The surface that this binder covers is a mostly helical face of a MerR family DNA-binding protein from Gammaproteobacteria. Leucines and other nonpolar side chains lie across it, bordered by polar and charged groups.

Target sequence: MAHWFNLSQAAFFSMSPSAWLEFLLRLRTTHMTIGKMQTFAKLRSAGDSTVAERRQMLESHLQDVQVEVVDMQKAIAALQVKIDYYRVLEAKKDV

Starting binder sequence: MSKKLMTDEEKAAFVQKLAEANLSEGEGVGIFLRYWDNAPPEKRKQVLEIFKQALEEIEKEKEEENQ

Structure prediction before any mutation:
């Protein structure tokens, strides 16, 4: 069994300002609301007493992101169908 | 013709103003994300750099207070 040192995991637990902002951008670009992100930051500043609450917020967000991945996969399939349709139309024009 | 979001002088003043404002963590996150969301895609790296500098100044000031 192999374990990696994951830079993003190290940044999560012992963050420089750079790592913190980049983590915030991971949350924002996966569509966490600004209000929830502000709540997360307040919990972080309160220290180790809020670690479970912060974990629960991230677990909930991960579930939402996983739903979005499934929706994107459906969108990819729909695009492939439409692309194939236009390829058929192009082939009819050539024949 | 400036490719920059701010001049160097404007950036330094903005970083100092953020560091001096004594913002809560939530207020700081809110300000950062609003700048990020509103910046054109080609300028978002600059937003990130400005706020990295501001946070580094805040951390430096905290270390000096604790000494």
């Amino acid at each position: 069994m192999a374990h990696w040192f994951n830079l993003s995991q190290a940044a999560f637990f012992s963050m420089s300002p750079s790592a913190w902002l980049e983590f915030l951008l991971r949350l924002r670009t996966t569509h966490m609301t600004i209000g929830k992100m502000q709540t997360f930051a307040k919990l972080r500043s309160a220290g180790d007493s809020t670690v479970a609450e912060r974990r629960q917020m991230l677990e909930s967000h991960l579930q939402d992101v996983q739903v979005e991945v499934v929706d994107m996969q459906k969108a990819i399939a729909a695009l492939q169908v439409k692309i194939d349709y236009y390829r058929v139309l192009e082939a009819k024009k050539d024949v | 013709m400036s490719k920059k979001l701010m001049t160097d002088e404007e950036k330094a003043a903005f970083v100092q103003k953020l560091a001096e404002a004594n913002l809560s963590e939530g207020e700081g996150v809110g300000i950062f994300l609003r700048y990020w969301d509103n910046a054109p895609p080609e300028k978002r790296k600059q937003v990130l750099e400005i706020f990295k500098q501001a946070l580094e100044e805040i951390e430096k000031e905290k270390e000096e207070e604790n000494q």

The binder is a 67-residue minibinder that meets the target through its second and third helices. Every structure and every effect on binding described here is computed, not measured. Each candidate makes its substitutions in the current lead, the best design so far, which at first is the starting binder.

## Candidate 1: G30S and W36I

With G30S and W36I in place, the binder is predicted to fall far short of the current lead. In the lead's second helix, G30 grazes target I34 and Q38, while W36 rests on target L25. The candidate has no reliably modelled position on the target. Serine may crowd a close approach, or isoleucine may fail to replace the broad indole ring. Neither is kept.

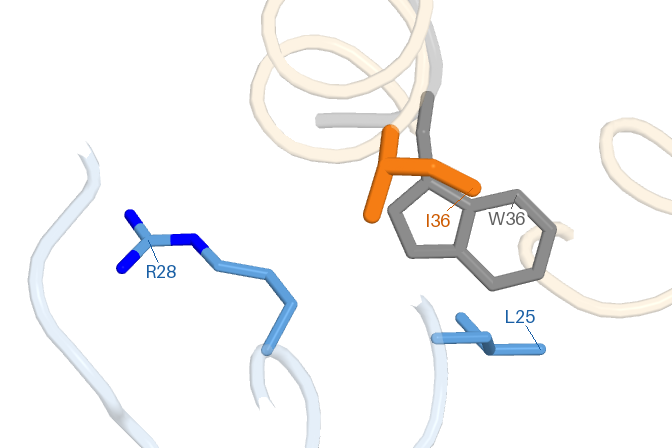
W36I near target L25 and R28, with the old side chain in gray, the new one in orange and target residues in blue. Each close-up shows one of several predicted models, with close polar atoms joined by dashes; the text goes by what most predictions agree on, which may be fewer bonds.

## Candidate 2: E25A and E56Q

Carrying E25A and E56Q, the binder is expected to bind less readily, and both are dropped. Binder E25, in the second helix, lies against target A41 and S45, but alanine reaches only A41. In the third helix, Q56 touches target P17 just as E56 does. Shorter reach or the loss of either negative charge could be responsible.

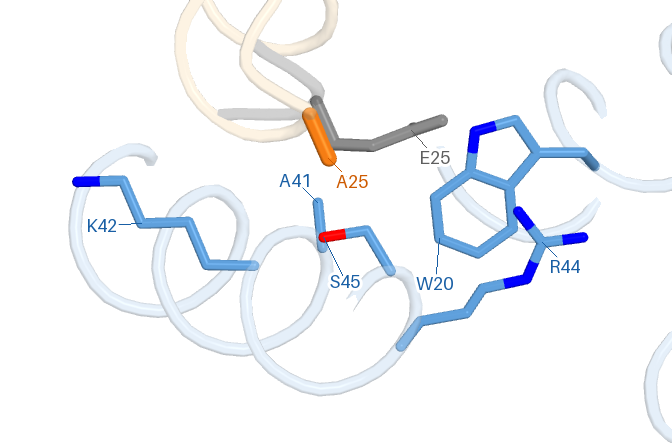
E25A beside target W20, A41, K42, R44 and S45.

## Candidate 3: E25D and W36M

The substitutions here are E25D and W36M: predicted binding worsens sharply, and the lead stands. No dependable complex emerges. Aspartate keeps the charge near target A41 and S45 on a shorter arm, while methionine offers target L25 a flexible chain in place of a flat ring. Preserving charge and nonpolar character is apparently not enough for this pair.

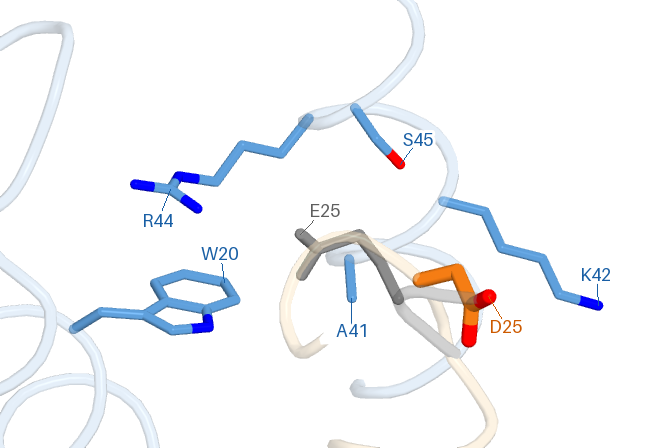
E25D among target W20, A41, K42, R44 and S45.

## Candidate 4: E27S and K52R

With E27S and K52R, the binder is computed to trail the current lead by a wide margin, so the pair is discarded. Binder E27 only brushes target Q38, whereas K52, in the third helix, lies along target S18 and L21 and forms a salt bridge with target E22. Arginine keeps that positive charge in a different shape. The candidate's placement is too uncertain to show which change matters.

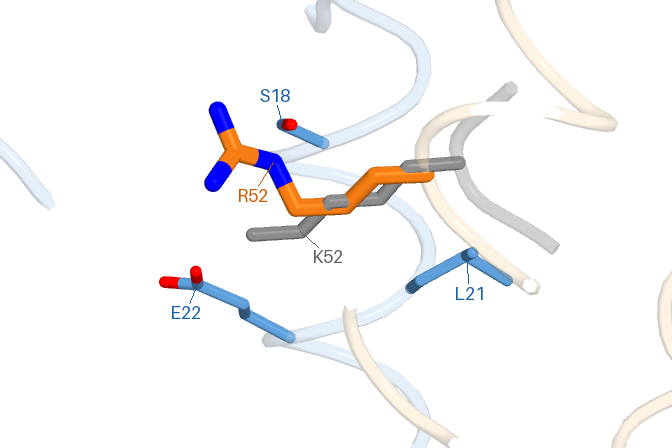
K52R near target S18, L21 and E22, with the variant overlaid on the earlier design's pose.

## Candidate 5: D37W and L48R

Bearing D37W and L48R, the binder is predicted to bind far less readily, and neither is retained. The lead pairs D37 with target R28 in a salt bridge and sets L48 against target L21 and L25. Tryptophan removes the acid, and arginine brings a charge to a nonpolar patch. Either mismatch could explain why no credible binding arrangement is found.

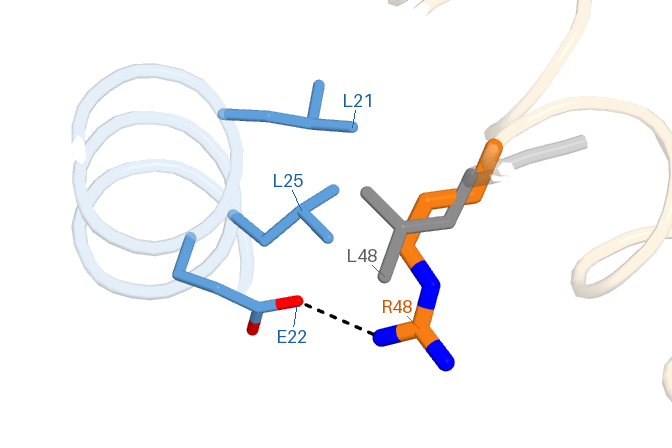
L48R beside target L21, E22 and L25.

## Candidate 6: F32L and E59S

For F32L and E59S, predicted binding worsens, leaving the lead unchanged. Binder F32 spans target L21, L24 and L25, but leucine holds only L25. Serine at 59 gives up a faint contact with target P17. Binder V29 also loses target L24 and A41, although binder W36 gains target T29 and binder L48 gains target E22. Thinner coverage of the leucines is a plausible cause, though F32L is not tested alone.

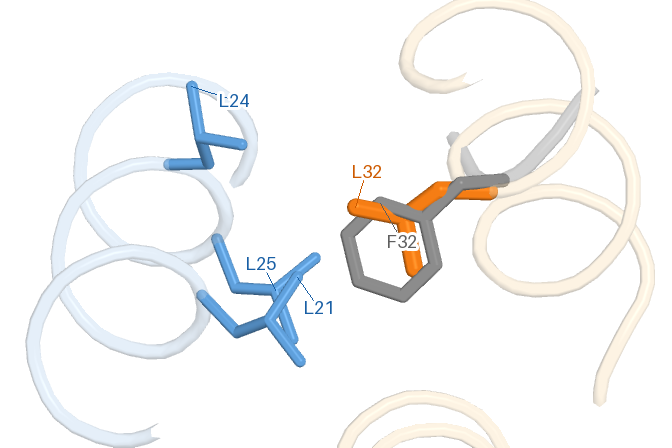
F32L facing target L21, L24 and L25.

## Candidate 7: G26A

With G26A in place, the binder is predicted to outperform the current lead, and it becomes the new lead. The backbone at this second-helix position keeps its hydrogen bond to target Q38, and the added methyl group now nestles against that same residue. Alanine also favors a helix more than glycine does, so both packing and backbone stability may contribute.

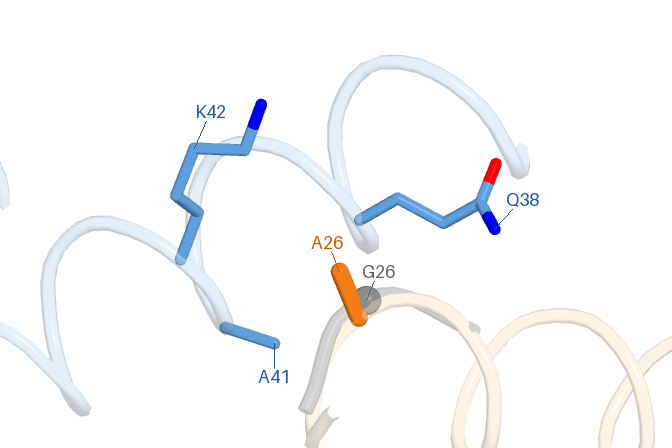
G26A next to target Q38, A41 and K42.

## Candidate 8: F32D and L48A

Given F32D and L48A, the binder is expected to bind much less readily, and both are set aside. No trustworthy complex is modelled. Aspartate puts a charge where the phenyl ring covers target L21, L24 and L25, while alanine shortens the side chain that meets L21 and L25 from the third helix. Together they probably strip this patch of much of its nonpolar cover.

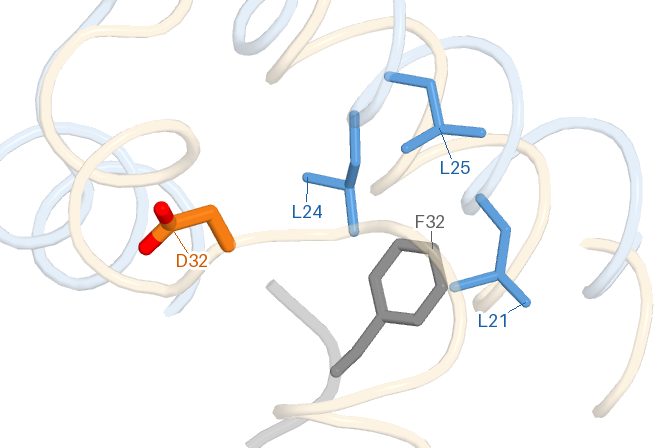
F32D against target L21, L24 and L25, with the variant superimposed on the earlier design's pose.

## Candidate 9: E25I and K52R

Next come E25I and K52R: computed binding deteriorates steeply, and the lead stays. In the current lead, binder E25 forms a salt bridge with target R44, which isoleucine cannot do. Arginine again replaces the lysine that pairs with target E22. Both ion pairs are thus put at risk, but without a reliable placement their roles cannot be separated.

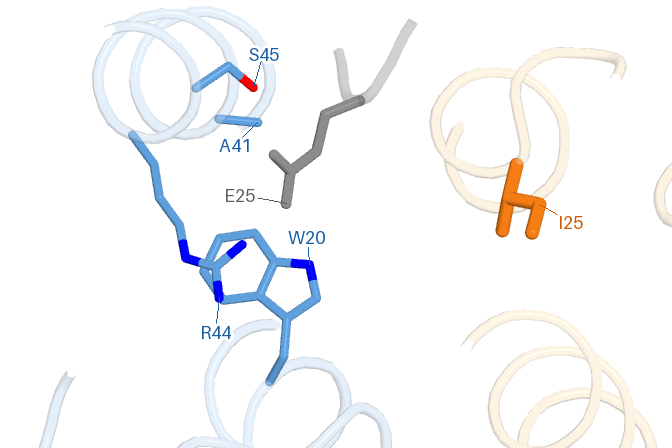
E25I near target W20, A41, R44 and S45, with the variant laid over the earlier design's pose.

## Candidate 10: L48I and K52R

With L48I and K52R, the binder is predicted to surpass the current lead, and both are carried forward. Binder I48 keeps target L25 but loses L21. Binder R52 only skims target P17, S18 and L21, and the salt bridge to target E22 is gone. These sparser contacts do not explain the gain. Arginine at 52 is evidently acceptable in this combination, so its earlier showings may reflect the accompanying substitutions.

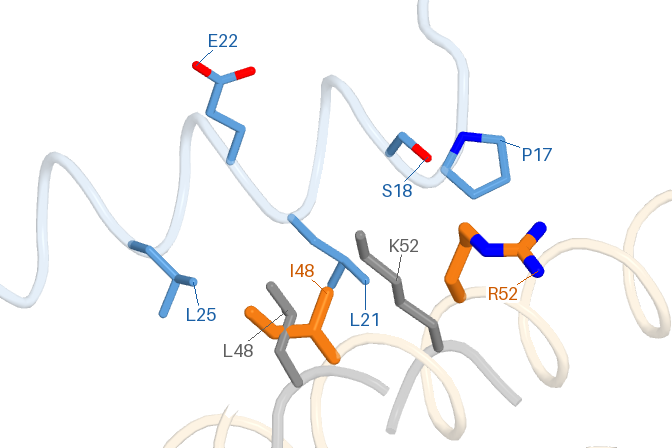
K52R and L48I alongside target P17, S18, L21, E22 and L25.

## Candidate 11: L55A

Carrying L55A, the binder is expected to bind less readily, so leucine stays. From the third helix, binder L55 reaches both target P17 and L21, whereas alanine touches only P17. This single substitution suggests that the position needs enough nonpolar length to cover L21.

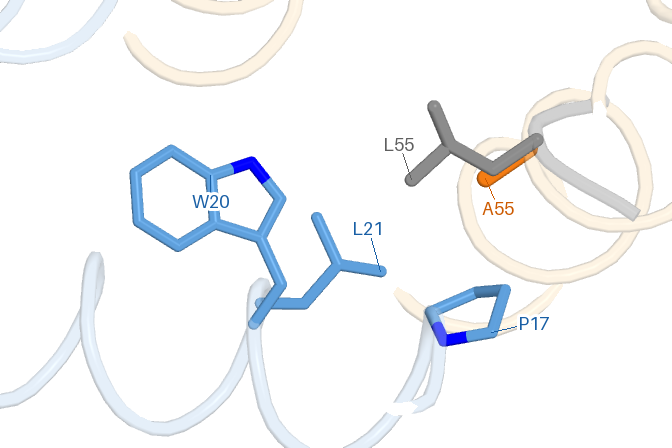
L55A opposite target P17, W20 and L21.

## Candidate 12: A26M

The substitution here is A26M: predicted binding worsens greatly, and alanine is kept. Methionine preserves the backbone hydrogen bond and the contact with target Q38, and extends to target K42. The added contact brings no benefit. Since alanine is favored over both glycine and methionine, the site seems to suit a methyl group, with a long chain perhaps straining the fit.

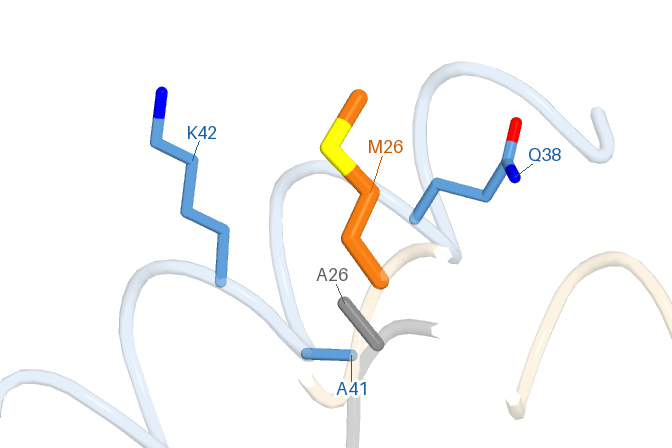
A26M beside target Q38, A41 and K42.

## Candidate 13: E25R

With E25R in place, the binder is computed to rank far below the current lead, and the substitution is dropped. The glutamate's salt bridge to target R44 is no longer possible, and the binder finds no well-defined position. Repulsion between the two arginines is a likely cause. The earlier replacements of E25, though all paired with other changes, also fit a preference for a long acidic side chain.

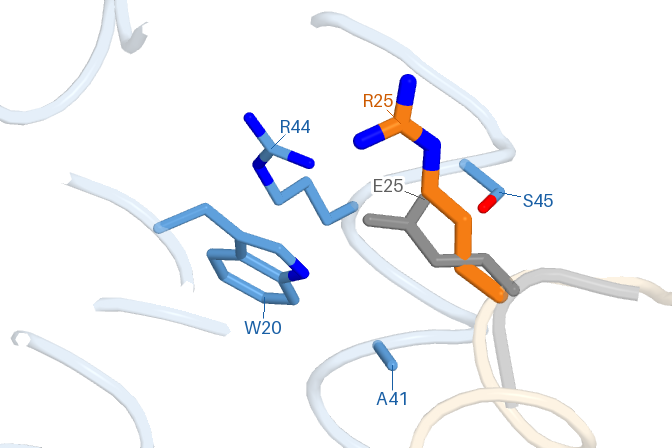
E25R near target W20, A41, R44 and S45.

## Candidate 14: K11A and E61A

Bearing K11A and E61A, the binder is predicted to bind more readily and takes over as the lead. Neither position 11, in the first helix, nor 61, in the third, makes lasting contact with the target before or after. The contacts therefore offer no explanation, although alanine might steady the binder's own helices.

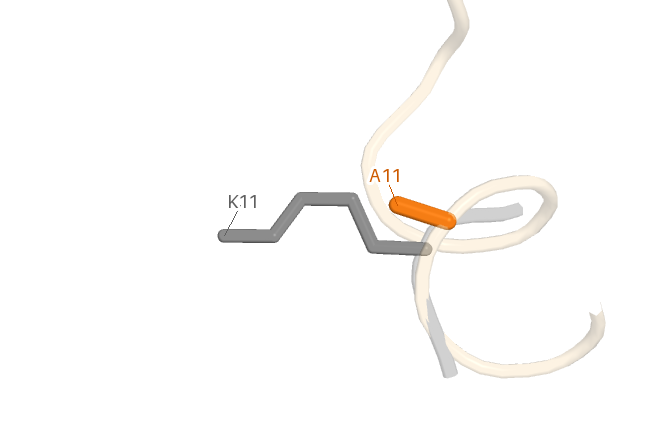
K11A, with no target residue near enough to be drawn.

## Candidate 15: R34L and F51Y

For R34L and F51Y, predicted binding falls sharply, and neither is adopted. Binder R34 lies against target I34, which leucine scarcely reaches. Binder Y51 presses on target L21, where phenylalanine makes only glancing contact. Binder I48 and R52 also settle on L21, and binder E25 gains a hydrogen bond to target S45. However, binder F32 loses target L24 and binder L55 loses target L21, and these losses may outweigh the additions.

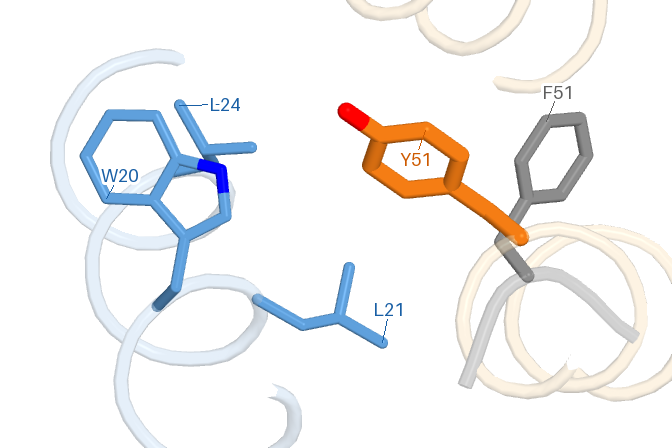
F51Y near target W20, L21 and L24.

## Candidate 16: F51P and L55D

With F51P and L55D, the binder is predicted to lag far behind the current lead, and both are discarded. No convincing complex forms in the calculation. Proline at 51, where the lead just brushes target L21, is likely to disrupt the third helix. Aspartate at 55 would set a charge against nonpolar target P17 and L21. Either could suffice.

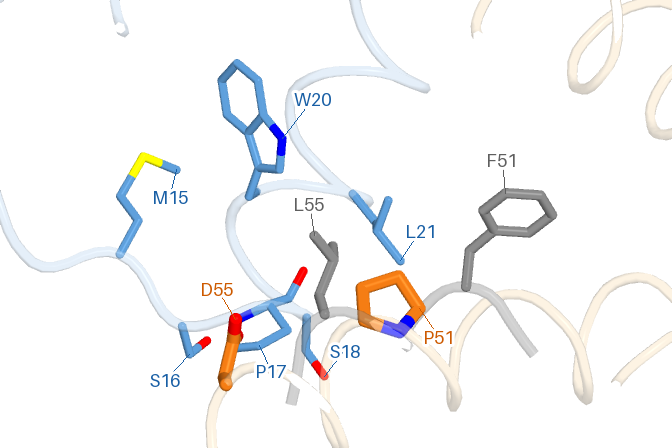
L55D and F51P near target M15, S16, P17, S18, W20 and L21, with the variant overlaid on the earlier design's pose.

## What the target asks of a binder

The best design overall is candidate 14, which combines K11A, G26A, L48I, K52R and E61A. Its interface is modelled with confidence, and its predicted binding is far better than that of the starting binder.

Final binder sequence: MSKKLMTDEEAAAFVQKLAEANLSEAEGVGIFLRYWDNAPPEKRKQVIEIFRQALEEIEKAKEEENQ

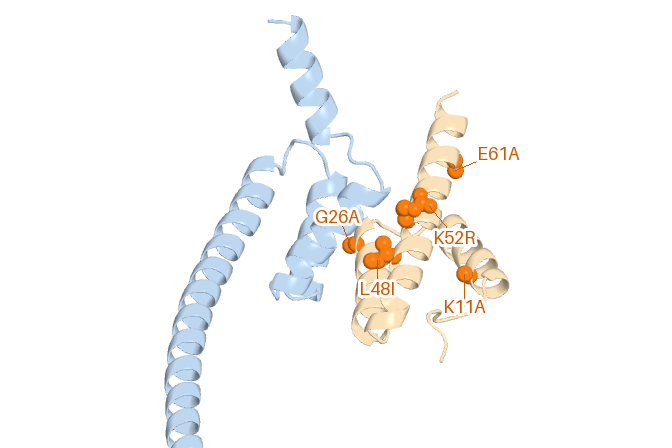
The whole final complex, with the target in pale blue, the binder in pale orange and side chains that differ from the start as orange spheres.

The predictions favor broad nonpolar coverage of the target's leucines. Binder F32 spans target L21, L24 and L25, W36 lies over target L25, R28 and T29, I48 meets target L25, and L55 joins target P17 and L21. Binder V29 and L33, never substituted, extend this cover to target M37, with V29 also meeting A41 and L33 meeting I34.

Around that core, the predictions favor glutamate at binder position 25 for target R44, and alanine at 26, whose backbone bonds to target Q38. Binder D37 pairs with target R28, binder R34 rests on target I34, and binder E56 and E59 border target P17, though none is tested alone. The salt bridge to target E22 appears dispensable.

The clearest things to avoid are a positive charge at binder position 25, a long side chain at 26 and truncation at 55. Paired substitutions also caution against shrinking the aromatics at 32 and 36, placing charges against the leucine patch, and putting proline in the third helix.